Editing a nanobody against a bacterial guanylate cyclase domain-containing protein

We start with a nanobody of 117 residues that sits against the N-terminal tail and neighbouring helices of its target, a bacterial guanylate cyclase domain-containing protein. Nobody has measured binding here; every structure and outcome is a computer prediction.

Here is the target: MTSMNEDIAKNIVFDKLLGENSIPVRLRTKSSFSMGEIKILYHALDFLIDFYQEKTEIPKKLALVFVDVYGAFSFREGMYDKKMLNELEDIGIELQDKATQLLS

And here is the starting design: EVQLVESGGGLVQPGRSLTLSCAASGFTSDIAMAGWYRQAPGKQRELVAAIVEKYTNYADSVKGRFTISRDNAKNSIYLQMNSLRPEDTALYYCAAVEEDDLDPDYWGQGTQVTVSS

Co-folded model of the target and the binder:
Amino acid sequence: MTSMNEDIAKNIVFDKLLGENSIPVRLRTKSSFSMGEIKILYHALDFLIDFYQEKTEIPKKLALVFVDVYGAFSFREGMYDKKMLNELEDIGIELQDKATQLLS
Amino acid sequence: EVQLVESGGGLVQPGRSLTLSCAASGFTSDIAMAGWYRQAPGKQRELVAAIVEKYTNYADSVKGRFTISRDNAKNSIYLQMNSLRPEDTALYYCAAVEEDDLDPDYWGQGTQVTVSS
């Protein structure tokens, strides 16, 4: 039993990956984000993966979130230091893996 | 050692209010998610209210009457219960998840709320 439900999980995913204050937007404007936010996002996605595991339909807006999620965390050298670039790419890979699980 | 301790339960008349508190200790990071659950005799445990960041959600049966909140500075989660009904009689549990450790959930031992008709 957790305090997460479908509505909260979807809202977290939308907030973190779509919209004006999303992490992709903050990365493009050099604004900060925290690994705590990433962990909450992963938890919301894991909940949704389980929630939709036996279902044949998913909201289009939720699917839209993942259209370019890998690219949202990929940057040219010089935009961030090499360690940060690798960490951002690892986040993008993890999110794409969770998207694959959700849509499978 | 992580502990959640609920308090504020009791016996009240219908239409009255109670505030439940959940004191968290032993956490090494902020509480990521929190919720209040309840279990009435002979029924399955159900979610009452949940809070994750700025988002809240409520069971339909309590919407408009109950409010969840938290105070990260005090590591505390609250449930304000207004317009109480006999159907709200249950053992109320809090549950929380740490920001840095998202598995498993932590649970309190529960606090009894009895609304006499």

The binder's CDR2 lies along one helix. Its Val52, Tyr55 and Asn57 together cover target Asn5, Ile8, Asn11, Ile12 and Asp15, while its Glu53 and Lys54 form salt bridges with target Lys16 and Asp15. CDR1 and CDR3 reach a second helical patch, target Gly36, Lys39, Ile40 and His43. From the framework, binder Tyr37 and Trp107 meet the tail. Every edit is to the binder, and each variant is built on and compared with the best design so far, which we call the reference.

We begin with E53D and T56Y. Binder Glu53 pairs with target Lys16 and rests on target Ile40, while binder Thr56 only grazes target Ile8. At first look, the pair seems to hurt predicted binding, so we keep the starting design. The variant has no reliable placement on the target. Aspartate is one carbon shorter than glutamate and may struggle to reach the lysine, though the bulky tyrosine could also be responsible.

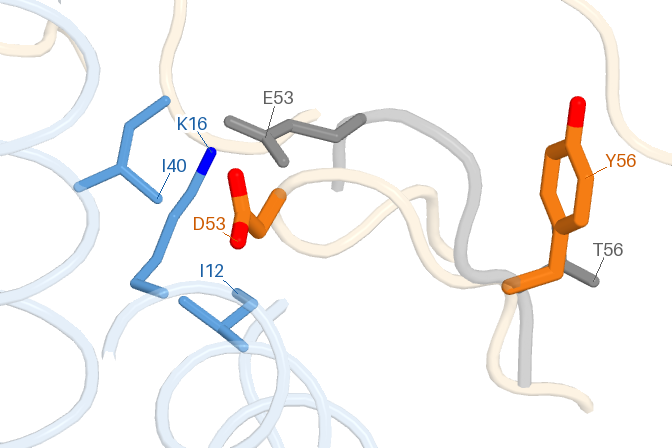
E53D and T56Y are laid onto the earlier pose, with old side chains gray, new ones orange, and target Ile12, Lys16 and Ile40 blue. Throughout, dashed lines are the polar contacts of just the one model drawn; the text counts only contacts that most of the models share.

Next come V97T and E99V in CDR3. Binder Val97 has no lasting contact with the target, and binder Glu99 lies against target Gly36. The predicted effect is that binding gets stronger, and this becomes the reference. Binder Thr97 still makes no steady contact, but Val99 touches target Ile40 as well as Gly36. A nonpolar side chain plausibly suits that surface better than a carboxylate, which is costly to take out of water, but we cannot separate the two edits.

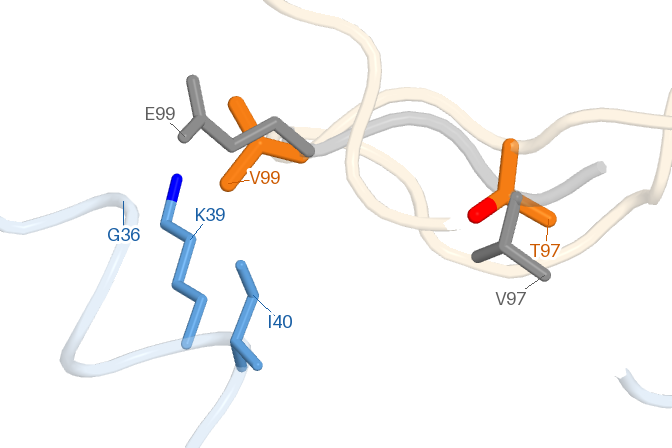
V97T and E99V are shown with target Gly36, Lys39 and Ile40.

Now take G35P with L102Y. Binder Gly35 just brushes target Ser3, and binder Leu102 leans on target His43. Against the target, this variant is predicted to perform worse than the reference. Its position is uncertain, so we have only chemistry to go on: proline may strain the backbone, or tyrosine may be too large for the leucine's place.

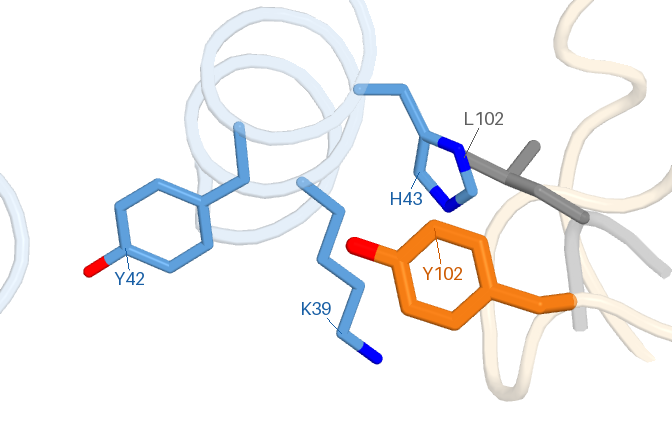
L102Y is laid onto the earlier pose beside target Lys39, Tyr42 and His43.

What about G35N with Y55A? Beside the glycine's faint contact, binder Tyr55 does a lot, covering target Ile8, Asn11, Ile12 and Asp15 and hydrogen bonding to that asparagine's backbone. In brief, the pair appears to harm predicted binding. No convincing complex emerges. Alanine gives up the whole ring, a likely cost, and asparagine may crowd the space the glycine leaves open.

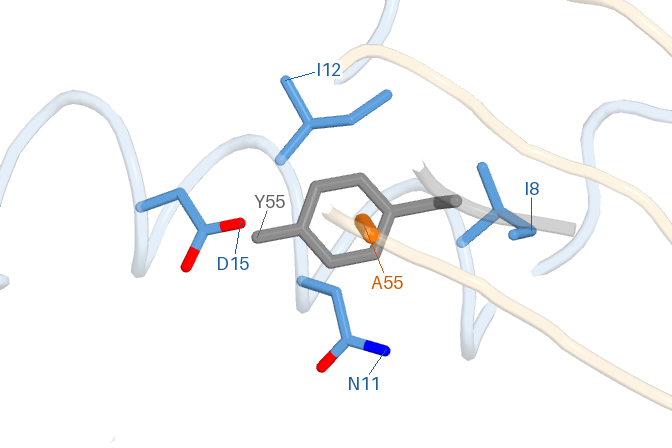
Y55A is shown with target Ile8, Asn11, Ile12 and Asp15.

A50E with Y55V replaces the same ring, along with binder Ala50, which sits against target Ser3. The expected effect is weaker binding. The binder finds no dependable position. Valine is probably too short to span the ring's patch of helix, and glutamate may force a charge into a snug spot.

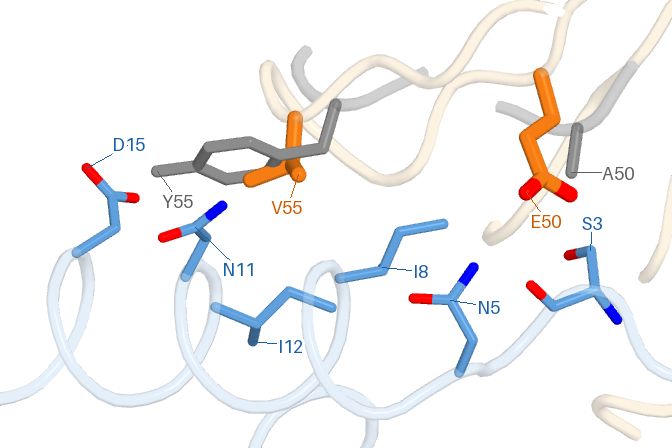
A50E and Y55V appear with target Ser3, Ile8, Asn11, Ile12 and Asp15.

Then we have V52W with Y55H. Binder Val52 shares target Ile8 and Ile12 with that tyrosine. This variant is computed to perform far worse than the reference. There are no trustworthy contacts to inspect, but tryptophan may overfill the valine's space, and histidine offers the isoleucines a smaller, more polar ring.

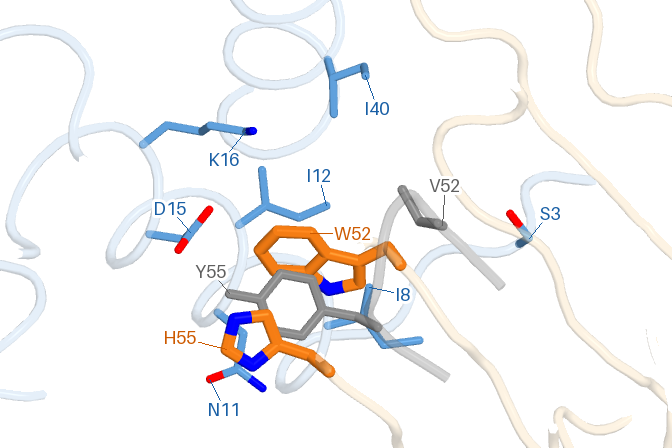
V52W and Y55H are drawn with target residues including Ile8, Ile12, Asp15 and Ile40.

Y55R with N57T changes the tyrosine together with binder Asn57, which touches target Ile8. On a quick reading, the prediction seems neutral for binding, and the reference stays. The binder shifts. Its Arg55 hydrogen bonds to target Asn11 and forms a salt bridge with target Asp15, while its Thr57 keeps the isoleucine contact and also bonds to target Asn11. Binder Val52 lets go of target Ile8, and binder Leu47 picks it up. The new polar contacts may roughly repay the lost ring packing.

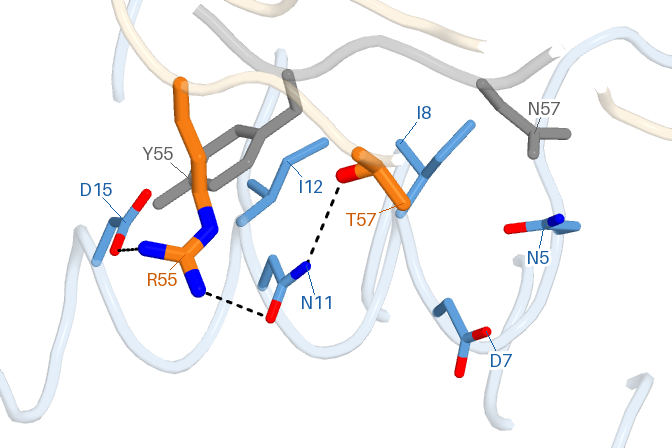
Y55R and N57T are shown with target Asn5, Ile8, Asn11, Ile12 and Asp15.

Consider G35K with N57R, at the binder positions that skim target Ser3 and touch target Ile8, respectively. The modelled effect is that binding gets much weaker. No clear arrangement is found. Two long, positive side chains may simply not fit where small neutral ones sit.

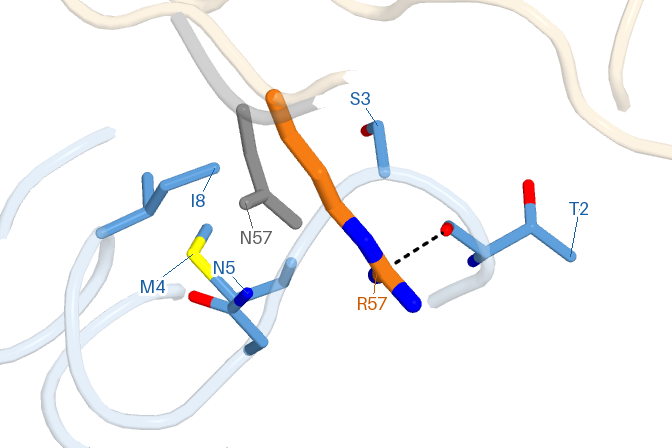
N57R is shown with target Thr2, Ser3, Met4, Asn5 and Ile8.

Now we make Y55F and V99Y. Binder Tyr55 has its helix contacts and its hydrogen bond to target Asn11, and binder Val99 covers target Gly36 and Ile40. The variant is predicted to outperform the reference, and we carry both edits forward. Binder Phe55 covers the same target residues without the hydrogen bond, suggesting that the ring matters more than the hydroxyl. Binder Tyr99 touches only target Gly36, while target Ile40 trades binder Ala32 and Glu53 for Met33 and Val52. Either edit, or this repacking, could supply the gain.

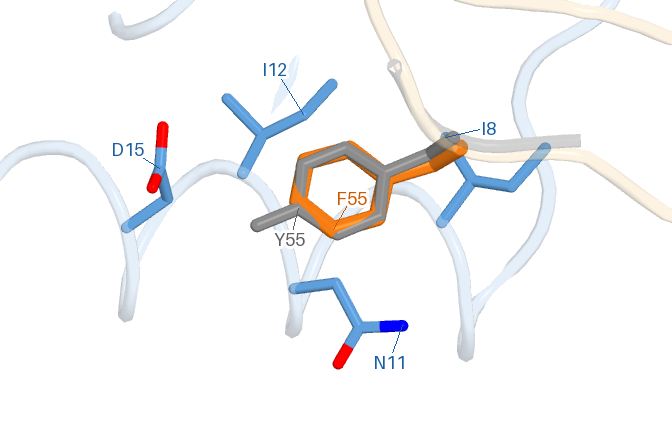
Y55F is shown with target Ile8, Asn11, Ile12 and Asp15.

In CDR1 we try M33G and A34V. Binder Met33 lies across target Ile40 and His43, and the backbone of binder Ala34 hydrogen bonds to target Ser3. The short answer is that predicted binding seems to suffer. Neither new residue holds a contact, the binder moves, and its Tyr37 loses a hydrogen bond to target Thr2. Removing the methionine's nonpolar reach is a plausible cause, though the valine may contribute.

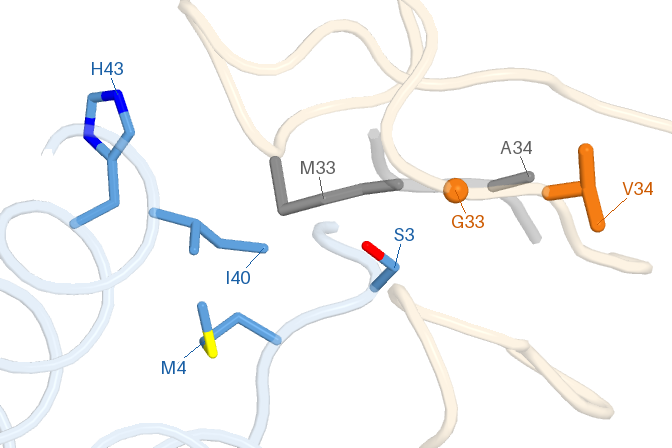
M33G and A34V appear with target Ser3, Met4, Ile40 and His43.

A34E and A50T alter two binder alanines that both meet target Ser3. Binding is expected to get weaker. Binder Thr50 still touches the serine, but Glu34 loses the backbone hydrogen bond. The bond from binder Tyr37 to target Thr2 goes too, as does the contact of binder Phe55 with target Ile8. Larger side chains here may unsettle the way the tail lies.

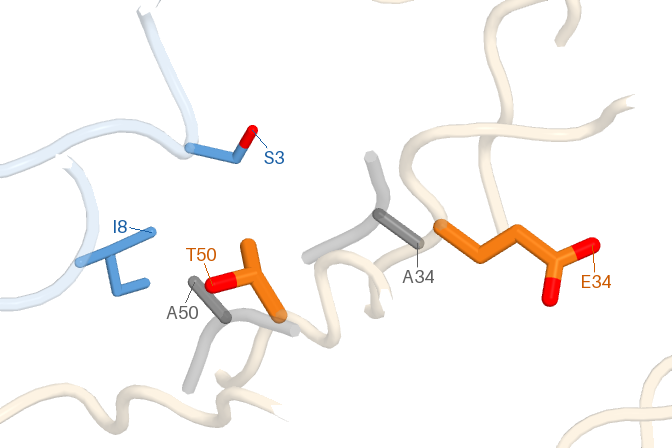
A34E and A50T are shown with target Ser3 and Ile8.

Next are F55Y and Y99E, where binder Phe55 covers the helix around target Ile12 and binder Tyr99 touches target Gly36. In the prediction, this variant does far worse than the reference, with no settled placement. Notice that it is just the starting design plus V97T. That suggests our progress rests mainly on binder positions 55 and 99, and it fits the idea that glutamate is poorly suited to 99.

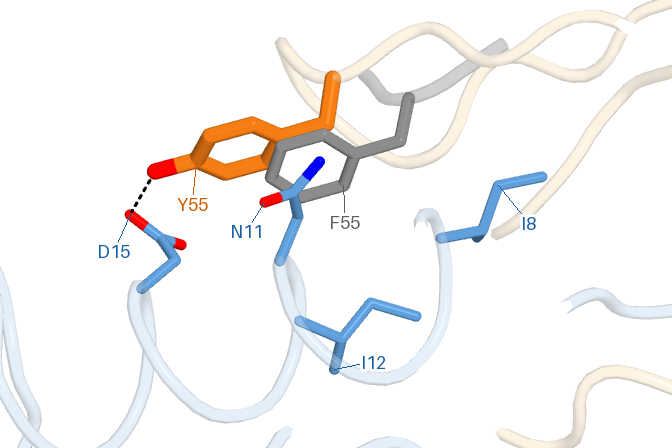
F55Y is drawn with target Ile8, Asn11, Ile12 and Asp15.

Now G35P is paired with F55L, changing the binder glycine near target Ser3 and the ring on the helix. At a glance, this looks harmful to modelled binding. Binder Pro35 presses on the serine, but binder Ala34 and Ala50 lose it. Binder Leu55 keeps target Ile12 and Asp15 while giving up Ile8 and Asn11. Both a displaced tail and thinner coverage of the helix could matter.

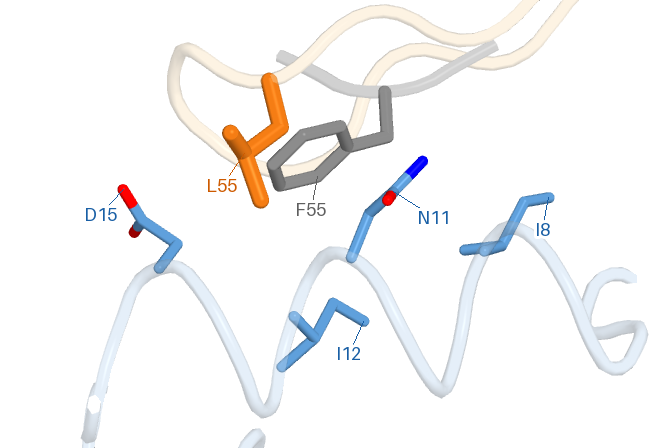
F55L appears with target Ile8, Asn11, Ile12 and Asp15.

Take A34Y with N57L. Binder Ala34 bonds to target Ser3, and binder Asn57 now hydrogen bonds to target Asn5 besides touching Ile8. The computed effect is much weaker binding. The complex is too uncertain to read, but leucine cannot make the asparagine's side-chain hydrogen bond, and tyrosine may be too big to replace alanine.

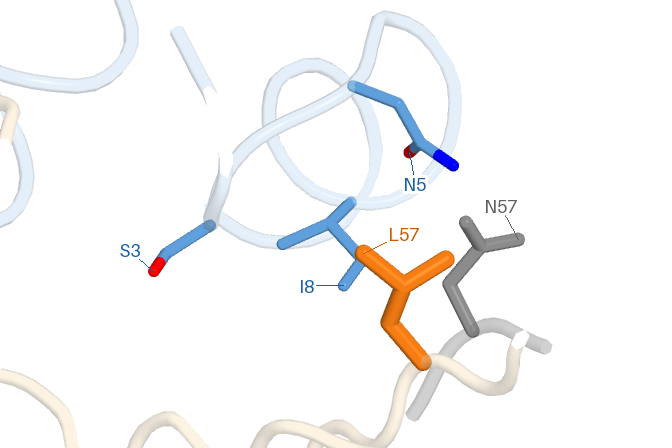
N57L is shown with target Ser3, Asn5 and Ile8.

Then come V52T and T56V. Binder Val52 now touches target Ser3, Ile8, Ile12 and Ile40, whereas binder Thr56 hardly reaches target Ile8. The variant is predicted to fall far short of the reference, and it has no reliable position. Threonine has nearly the shape of valine, so we might suspect its hydroxyl, placed among isoleucines, although T56V cannot be ruled out.

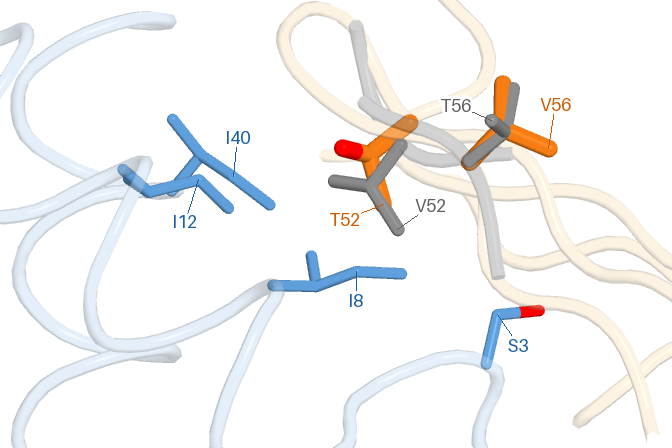
V52T and T56V are laid onto the earlier pose with target Ser3, Ile8, Ile12 and Ile40.

Back in CDR3, we make P104E and D105E. Binder Pro104 has no stable target contact, and binder Asp105 rests against target Met1. In short, the pair seems to help predicted binding, and we keep it. Binder Glu104 makes no steady contact either, and Glu105 touches the same methionine, so the contacts do not explain the gain.

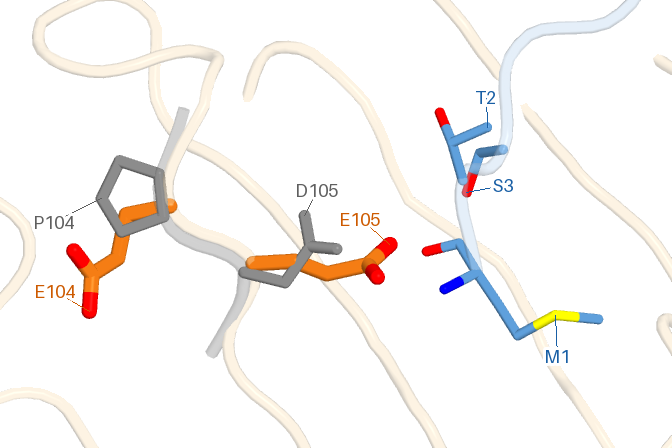
P104E and D105E are shown with target Met1, Thr2 and Ser3.

That variant is the best overall, differing from the start by Y55F, V97T, E99Y, P104E and D105E. It is predicted to do far better than the starting design, with moderate confidence in its interface.

Here is its sequence: EVQLVESGGGLVQPGRSLTLSCAASGFTSDIAMAGWYRQAPGKQRELVAAIVEKFTNYADSVKGRFTISRDNAKNSIYLQMNSLRPEDTALYYCAATEYDDLDEEYWGQGTQVTVSS

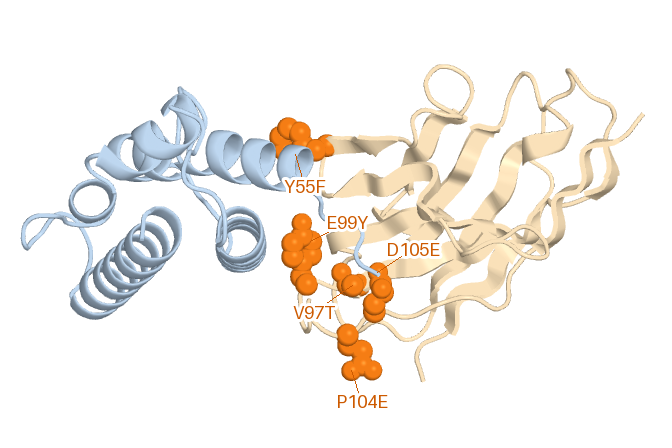
The whole final complex shows the target in pale blue and the binder in pale orange, with side chains that differ from the start as orange spheres.

So what does this target want? Because the edits come in pairs, these lessons are inferences. On the helix carrying target Ile8 and Ile12, the predictions favor a compact, nonpolar valine at binder position 52 and a broad ring at 55, with phenylalanine in the best design and arginine tolerated alongside Thr57. Polar partners surround them: binder Glu53 for target Lys16, binder Lys54 for target Asp15, and binder Asn57 for target Asn5.

On the patch around target Ile40, they favor uncharged packing from binder Met33, Tyr99 and Leu102, with binder Asp100 pairing with target Lys39. Along the tail, they favor small residues at binder positions 34, 35 and 50, while binder Tyr37, Glu105 and Trp107 meet target Met1. The glutamate pair at binder 104 and 105 is favored for reasons we cannot see. In the binder, the predictions argue against crowding the tail, stripping the side chain from 33, adding bulk or polarity at 52, shrinking 55, putting leucine or arginine at 57, and returning glutamate to 99.